The target is a DUF2750 domain-containing protein from Neisseriaceae, and the sequence here may be a single domain of it. The binding site is mostly helical, combining aromatic and aliphatic side chains with several acidic ones.

Target sequence: MKQEQLNDPIYQQFITQVVQNQMVFTLQDEDESFAECPSESYSDDLGEPDTVYCFWHCADAARACQQEEWANYTLTEIQLADFMYENLISMDTAHHLVGVSFDADLFGIEVEPIELLADLLDEIKKCNLIDEFPDFDELQNYRHQWEKIVWQQQIIH

The binder is a 122-residue nanobody, numbered sequentially along its chain rather than by an antibody scheme.

Starting sequence: QVQLQESGGGSVQAGGSLKLSCAASGRTFSDLSMGWFRQAPGQDREFVATITSRGRTFYADSVKGRFTISRDNAKNTGYLQMNSLKPEDTAVYYCAANDLGIPLREEFADYWGQGTQVTVSS

The two are predicted to dock like this:
Amino acid sequence: MKQEQLNDPIYQQFITQVVQNQMVFTLQDEDESFAECPSESYSDDLGEPDTVYCFWHCADAARACQQEEWANYTLTEIQLADFMYENLISMDTAHHLVGVSFDADLFGIEVEPIELLADLLDEIKKCNLIDEFPDFDELQNYRHQWEKIVWQQQIIH
Amino acid sequence: QVQLQESGGGSVQAGGSLKLSCAASGRTFSDLSMGWFRQAPGQDREFVATITSRGRTFYADSVKGRFTISRDNAKNTGYLQMNSLKPEDTAVYYCAANDLGIPLREEFADYWGQGTQVTVSS
Repeated sequence: MKQEQLNDPIYQQFITQVVQNQMVFTLQDEDESFAECPSESYSDDLGEPDTVYCFWHCADAARACQQEEWANYTLTEIQLADFMYENLISMDTAHHLVGVSFDADLFGIEVEPIELLADLLDEIKKCNLIDEFPDFDELQNYRHQWEKIVWQQQIIH
Repeated sequence: QVQLQESGGGSVQAGGSLKLSCAASGRTFSDLSMGWFRQAPGQDREFVATITSRGRTFYADSVKGRFTISRDNAKNTGYLQMNSLKPEDTAVYYCAANDLGIPLREEFADYWGQGTQVTVSS
């Protein structure tokens, strides 16, 4: 994650609160698909907006977005351990983005799943909560493989 | 250090089933995560399914509900049960593995098999 996102108070509140509560909130339709929108800032090589799936640190923030196209979506709680292993890994594989704490006007932070995973794991470690996450070492290895690959791609061999 | 050999490919009519096997040698299979990828002519290789060393499974959306990945650590073998096959499943299927036990992606694959052809006719 870039330094500017690290300093954004909305993003920091999400990281802190999600780790303290060990819970993430989202909106799901009847098929259990997550609330999504097109990226405002990121597009693929063909100019198509990247898909952003939206998540919140508390129920009230998510509930404020149950309007318009998401009016009939159900508020859903996801355990942080499941969010990291099931949702972030899947979104990383599918090259989707995560929308963090979007407000009712759909303004919020867009982040890559692997960057969000890294920040969550760092916060868990900082808070001495590693023992509460049985998949921590596996997720840390996953994140480190990405960091290794990115570093190697930036070095001429 | 690790060699992977696929078997079980072949031809089948649409709606049929096949079971692929991936035999590992060279080190203890139980420490590996393994998975299956496939490549049709003229297309990029795509993820199909992975099973971690701890037994967690992940599937591509295109195969969920039809394919089942499994492993038998005593036989050092992974399996891909493919049911309700469609012509679009026609491809060379590759077994792959990594040493870290993490969910497999193409970028994380340390070892690759030679591939086995699966052909689904309508």

At the outset, the binder's CDR2 loop faces target residues Y85, E86, D135 and E138, while CDR3 lies against I89, D92 and the helical stretch from E138 to I149. All structures and outcomes here are model predictions, and none has been checked by experiment. Each variant is made from, and compared with, the current lead, initially the starting design.

## Glutamate at 108

What does F108E do in the binder's CDR3? It is predicted to diminish binding sharply. F108 rests against the target's Y142, Q145, W146 and I149, and with glutamate there the binder cannot be placed with confidence. The likely reason is that a charged group replaces a ring on a largely nonpolar patch, which offers little to repay the cost of shedding water.

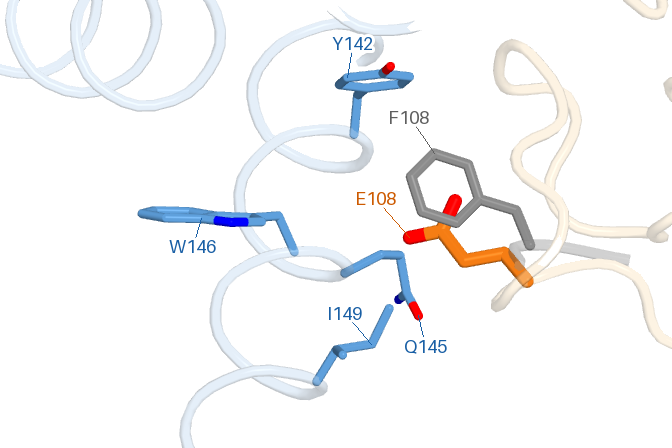
F108E beside target residues Y142, Q145, W146 and I149, with the old side chain gray, the new one orange and the target blue. These views use one predicted model apiece and draw its polar contacts as dashes; only those that persist from model to model count as bonds in the text.

## Glutamate at 102

How does I102E, also in CDR3, fare? It is computed to be unfavorable. The isoleucine packs against the target's E138, N141, Y142 and Q145, whereas the variant has no reliable pose. Despite the polar neighbors, the position seems to need nonpolar packing, and glutamate could also repel E138.

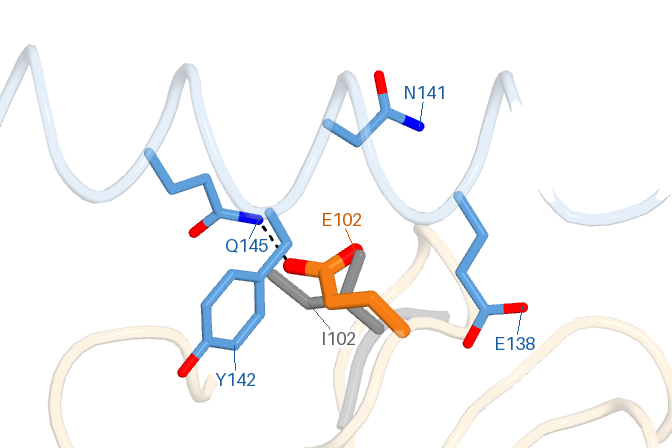
I102E with target residues E138, N141, Y142 and Q145.

## Tyrosine at 100

Does L100Y, earlier in CDR3, make a difference? It is predicted to be neutral. Leucine and tyrosine both lean on the target's Q145, so the larger ring finds no new partner. The starting design remains the current lead.

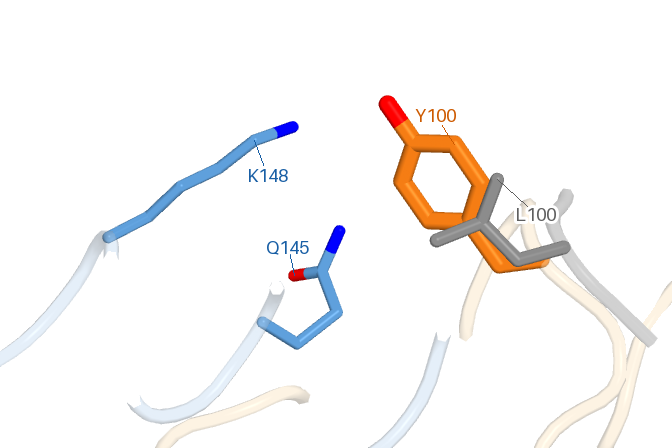
L100Y near target residues Q145 and K148.

## Valine at 102, serine at 105

What follows from I102V+R105S? The pair scores far below the current lead, and its binding mode is uncertain. Valine shortens the side chain lying against the target's E138, N141, Y142 and Q145. Serine removes an arginine that forms a salt bridge with the target's D92, hydrogen-bonds to that residue's backbone, and packs against Y142 and W146. Either loss could matter, and this variant cannot separate them.

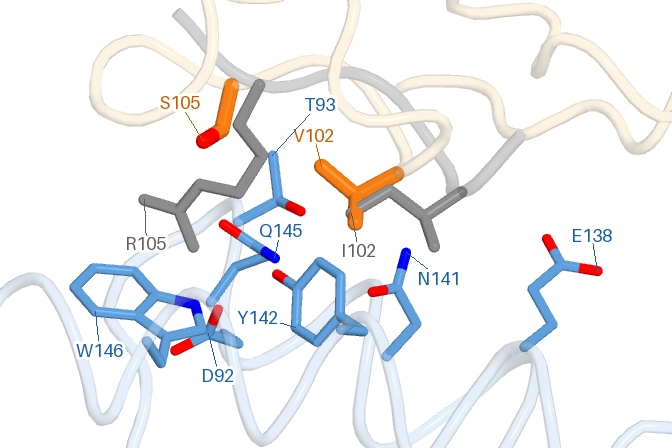
I102V+R105S with target residues including D92, E138, Y142, Q145 and W146.

## Histidine at 102, lysine at 103

Where does I102H+P103K land? It is predicted to be deleterious, with no trustworthy placement on the target. Next to I102, the binder's P103 nestles against the target's I89, E138 and Y142. Lysine might in principle pair with E138, but the mutations together make a nonpolar segment polar and remove proline's restraint on the backbone, which may outweigh any attraction.

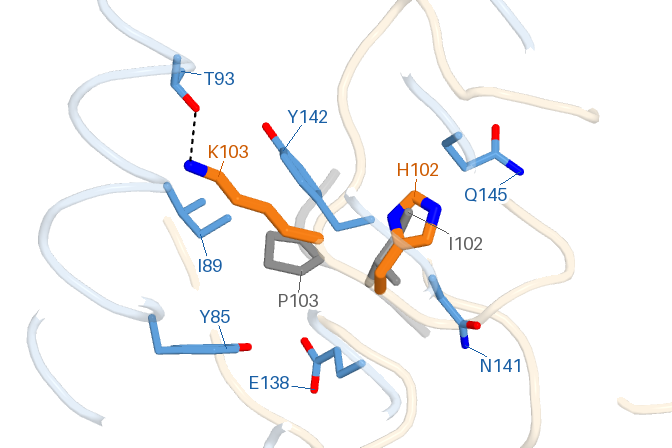
I102H+P103K with target residues including I89, E138, N141, Y142 and Q145.

## Isoleucine at 52, alanine at 102

What about T52I+I102A? This combination is computed to be strongly unfavorable and yields no well-defined complex. T52, in CDR2, only grazes the target's Y85 and E138, while I102 is closely packed. Trimming I102 to a methyl group is a plausible cause, although the change at 52 may also contribute.

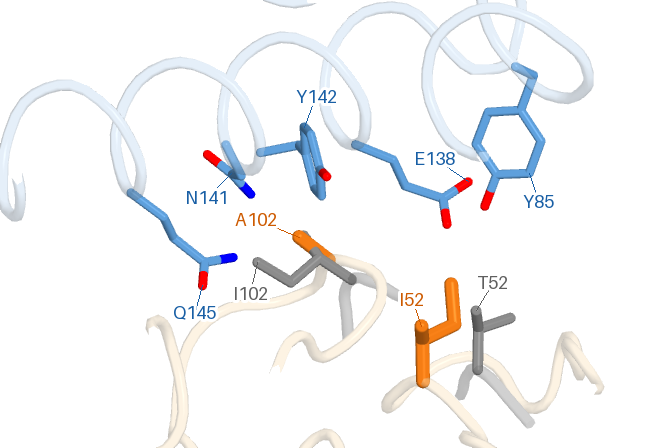
T52I+I102A with target residues Y85, E138, N141, Y142 and Q145.

## Serine at 58

What is the effect of F58S in CDR2? It is predicted to diminish binding. F58 lies against the target's Y85, whereas serine makes no lasting contact with the target. A small hydroxyl side chain apparently cannot replace the broad surface that one aromatic ring offers another.

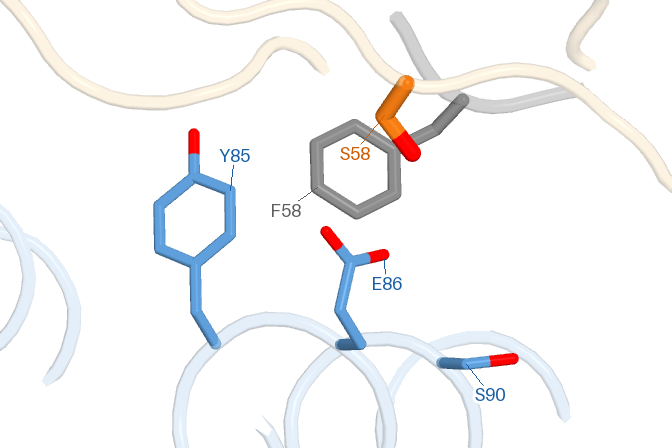
F58S near target residues Y85, E86 and S90.

## Phenylalanine at 105

How does R105F compare? It scores below the current lead. Phenylalanine keeps the contact with the target's Y142 and adds I89 and T93, but gives up W146 along with the salt bridge and hydrogen bond to D92. The new packing seems a poor trade for arginine, which supplies both a hydrocarbon stem and a charged tip.

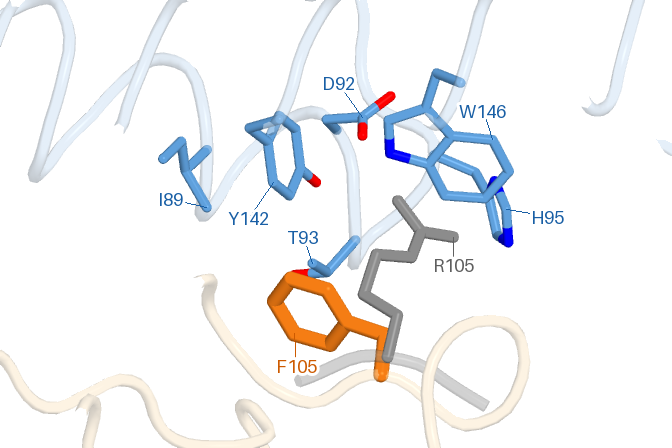
R105F with target residues including I89, D92, T93, Y142 and W146.

## Glycine at 56, phenylalanine at 105

And R56G+R105F? This pair is predicted to be highly deleterious, leaving the binder's position unresolved. R56, in CDR2, packs against the target's Y85 and forms salt bridges with E86 and D135, none of which glycine can do. R105F alone costs less and still docks, suggesting that R56 makes a contribution of its own.

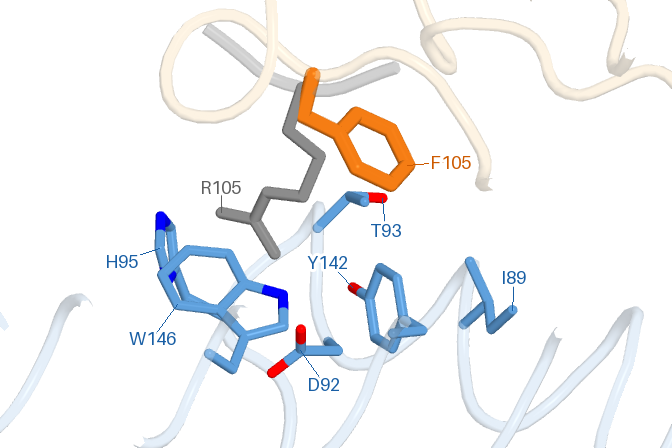
The R105F mutation of this pair, with target residues including I89, D92, T93, Y142 and W146.

## Histidine at 101, isoleucine at 103

What happens with G101H+P103I in CDR3? It scores far below the current lead, and no dependable pose emerges. G101 just brushes the target's E138, while P103 sits against I89, E138 and Y142. Glycine permits unusual backbone angles and proline restricts them, so replacing both may reshape the loop, even though isoleucine is nonpolar.

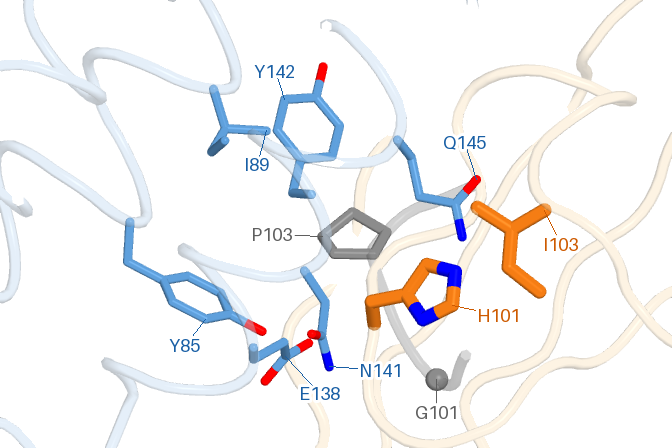
G101H+P103I with target residues including I89, E138, N141 and Y142.

## Aspartate at 55, asparagine at 100

What comes of G55D+L100N? It is predicted to boost binding and becomes the current lead. Position 55, in CDR2, has no persistent target contact before or after. At 100, leucine's packing against the target's Q145 gives way to a light touch on N141 and Q145. An amide is a reasonable neighbor for other amides, but these contacts do not explain the gain, and neither mutation can be credited alone.

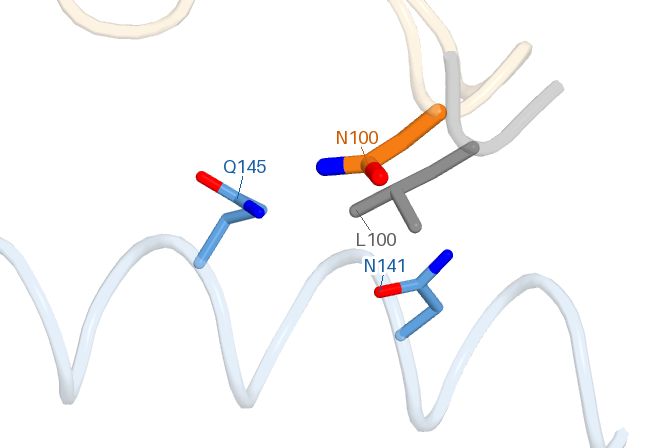
The L100N mutation of this pair, beside target residues N141 and Q145.

## Tyrosine at 53, phenylalanine at 100

How does S53Y+N100F perform? It is computed to be unfavorable. In CDR2, S53 makes no regular contact, and tyrosine only skims the target's E138. F100 packs against Q145, much as leucine did. Since tyrosine at 100 was neutral relative to leucine, the cost may come from losing asparagine or from adding bulk at 53, rather than from the ring at 100 itself.

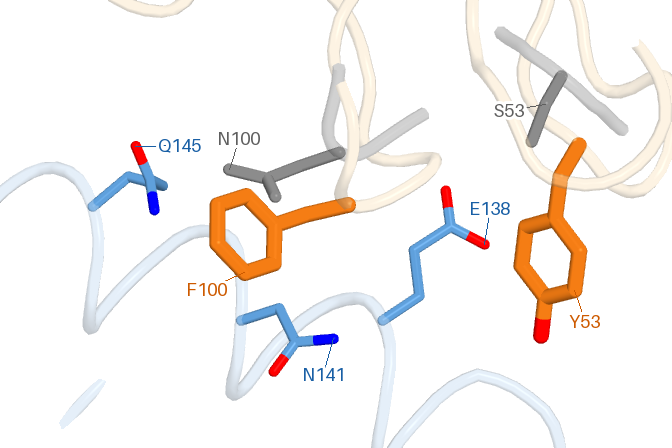
S53Y+N100F with target residues E138, N141 and Q145.

## Aspartate at 107

Does E107D in CDR3 matter? It is predicted to be beneficial and joins G55D+L100N in the current lead. E107 only brushes the target's W146 and I149, whereas the shorter aspartate packs against I149. Elsewhere, the binder's N100 gains a hydrogen bond to the target's Q145, while R105 keeps its salt bridge but loses its hydrogen bond to the D92 backbone and its packing against W146. With the charge unchanged, the benefit may reflect a small resettling of the loop.

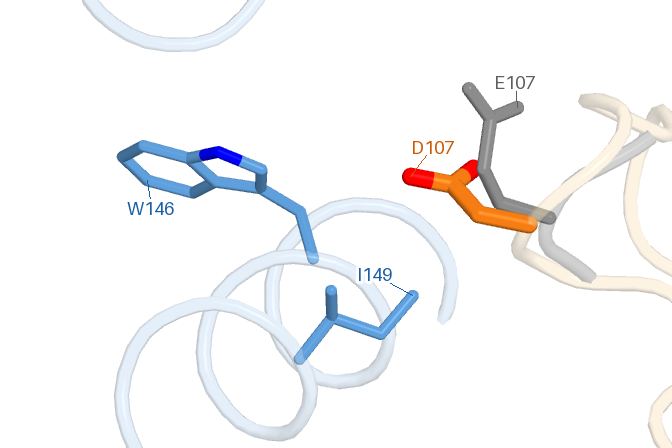
E107D beside target residues W146 and I149.

## Phenylalanine at 105, glutamate at 108

What does R105F+F108E do in this background? It is predicted to diminish binding greatly, and the complex cannot be modelled with confidence. The pair removes the arginine that meets the target's D92 and Y142, and the ring that covers Y142, Q145, W146 and I149. Each mutation was unfavorable alone in the starting design, and a new ring at 105 evidently does not make up for the one lost at 108.

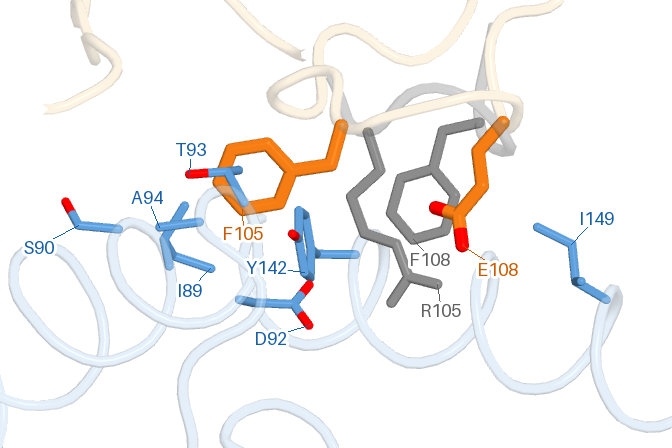
R105F+F108E laid onto the earlier design's pose, with target residues including I89, D92, T93, Y142 and I149.

## Tryptophan at 108

How does F108W turn out? It scores far below the current lead. Tryptophan touches the same target residues as phenylalanine, namely Y142, Q145, W146 and I149, but the binder's I102 loses its packing against Y142. The larger ring may displace the loop, though the contacts only partly explain so large a drop.

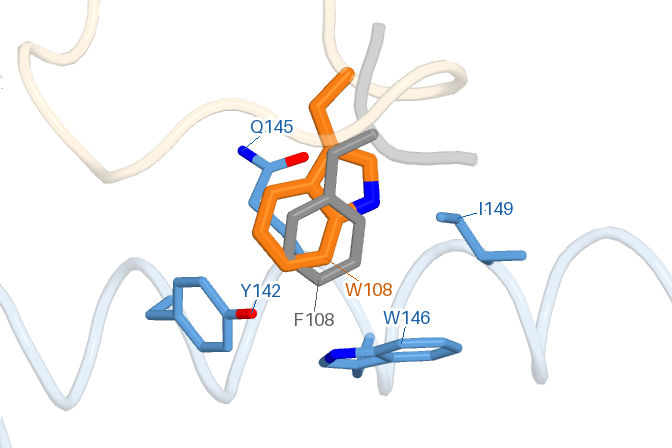
F108W with target residues Y142, Q145, W146 and I149.

The best design overall is G55D+L100N+E107D, which scores far above the starting design and has a confidently predicted interface.

Final sequence: QVQLQESGGGSVQAGGSLKLSCAASGRTFSDLSMGWFRQAPGQDREFVATITSRDRTFYADSVKGRFTISRDNAKNTGYLQMNSLKPEDTAVYYCAANDNGIPLREDFADYWGQGTQVTVSS

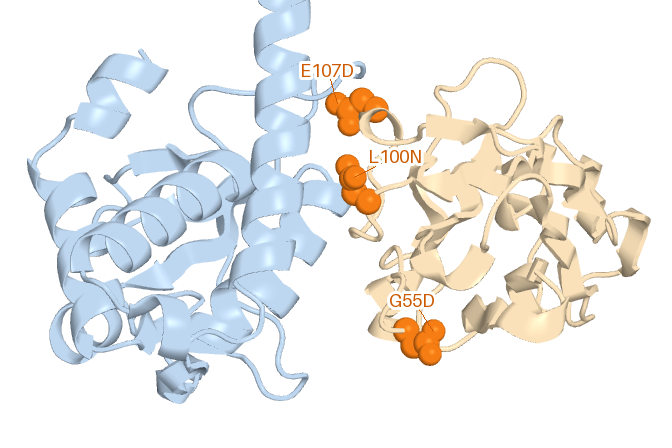
The final complex, with the target pale blue, the binder pale orange and the side chains that differ from the start as orange spheres.

For this target, the predictions favor a nonpolar CDR3 core flanked by positive charges. The binder's F108 covers the target's Y142, Q145, W146 and I149, and neither an acid nor a larger ring substitutes for it. The binder's I102 and P103 also gather around Y142, while its F58 supplies an aromatic face for the target's Y85 and I89. In the framework, F47 rests on the target's T93.

Arginines suit the acidic parts of the site: the binder's R105 pairs with D92, R56 with D135, and R54, which is never varied, with D135 and E138. At the edges, the predictions favor aspartate at binder position 107 and, as a pair, aspartate at 55 with asparagine at 100. The binder's framework D44 lies near the target's D45, a possible repulsion that no variant examines.

The changes to avoid are those that put charge into the nonpolar core, shrink its side chains, enlarge F108, replace G101 and P103 together, or strip away F58 or the arginines at 56 and 105.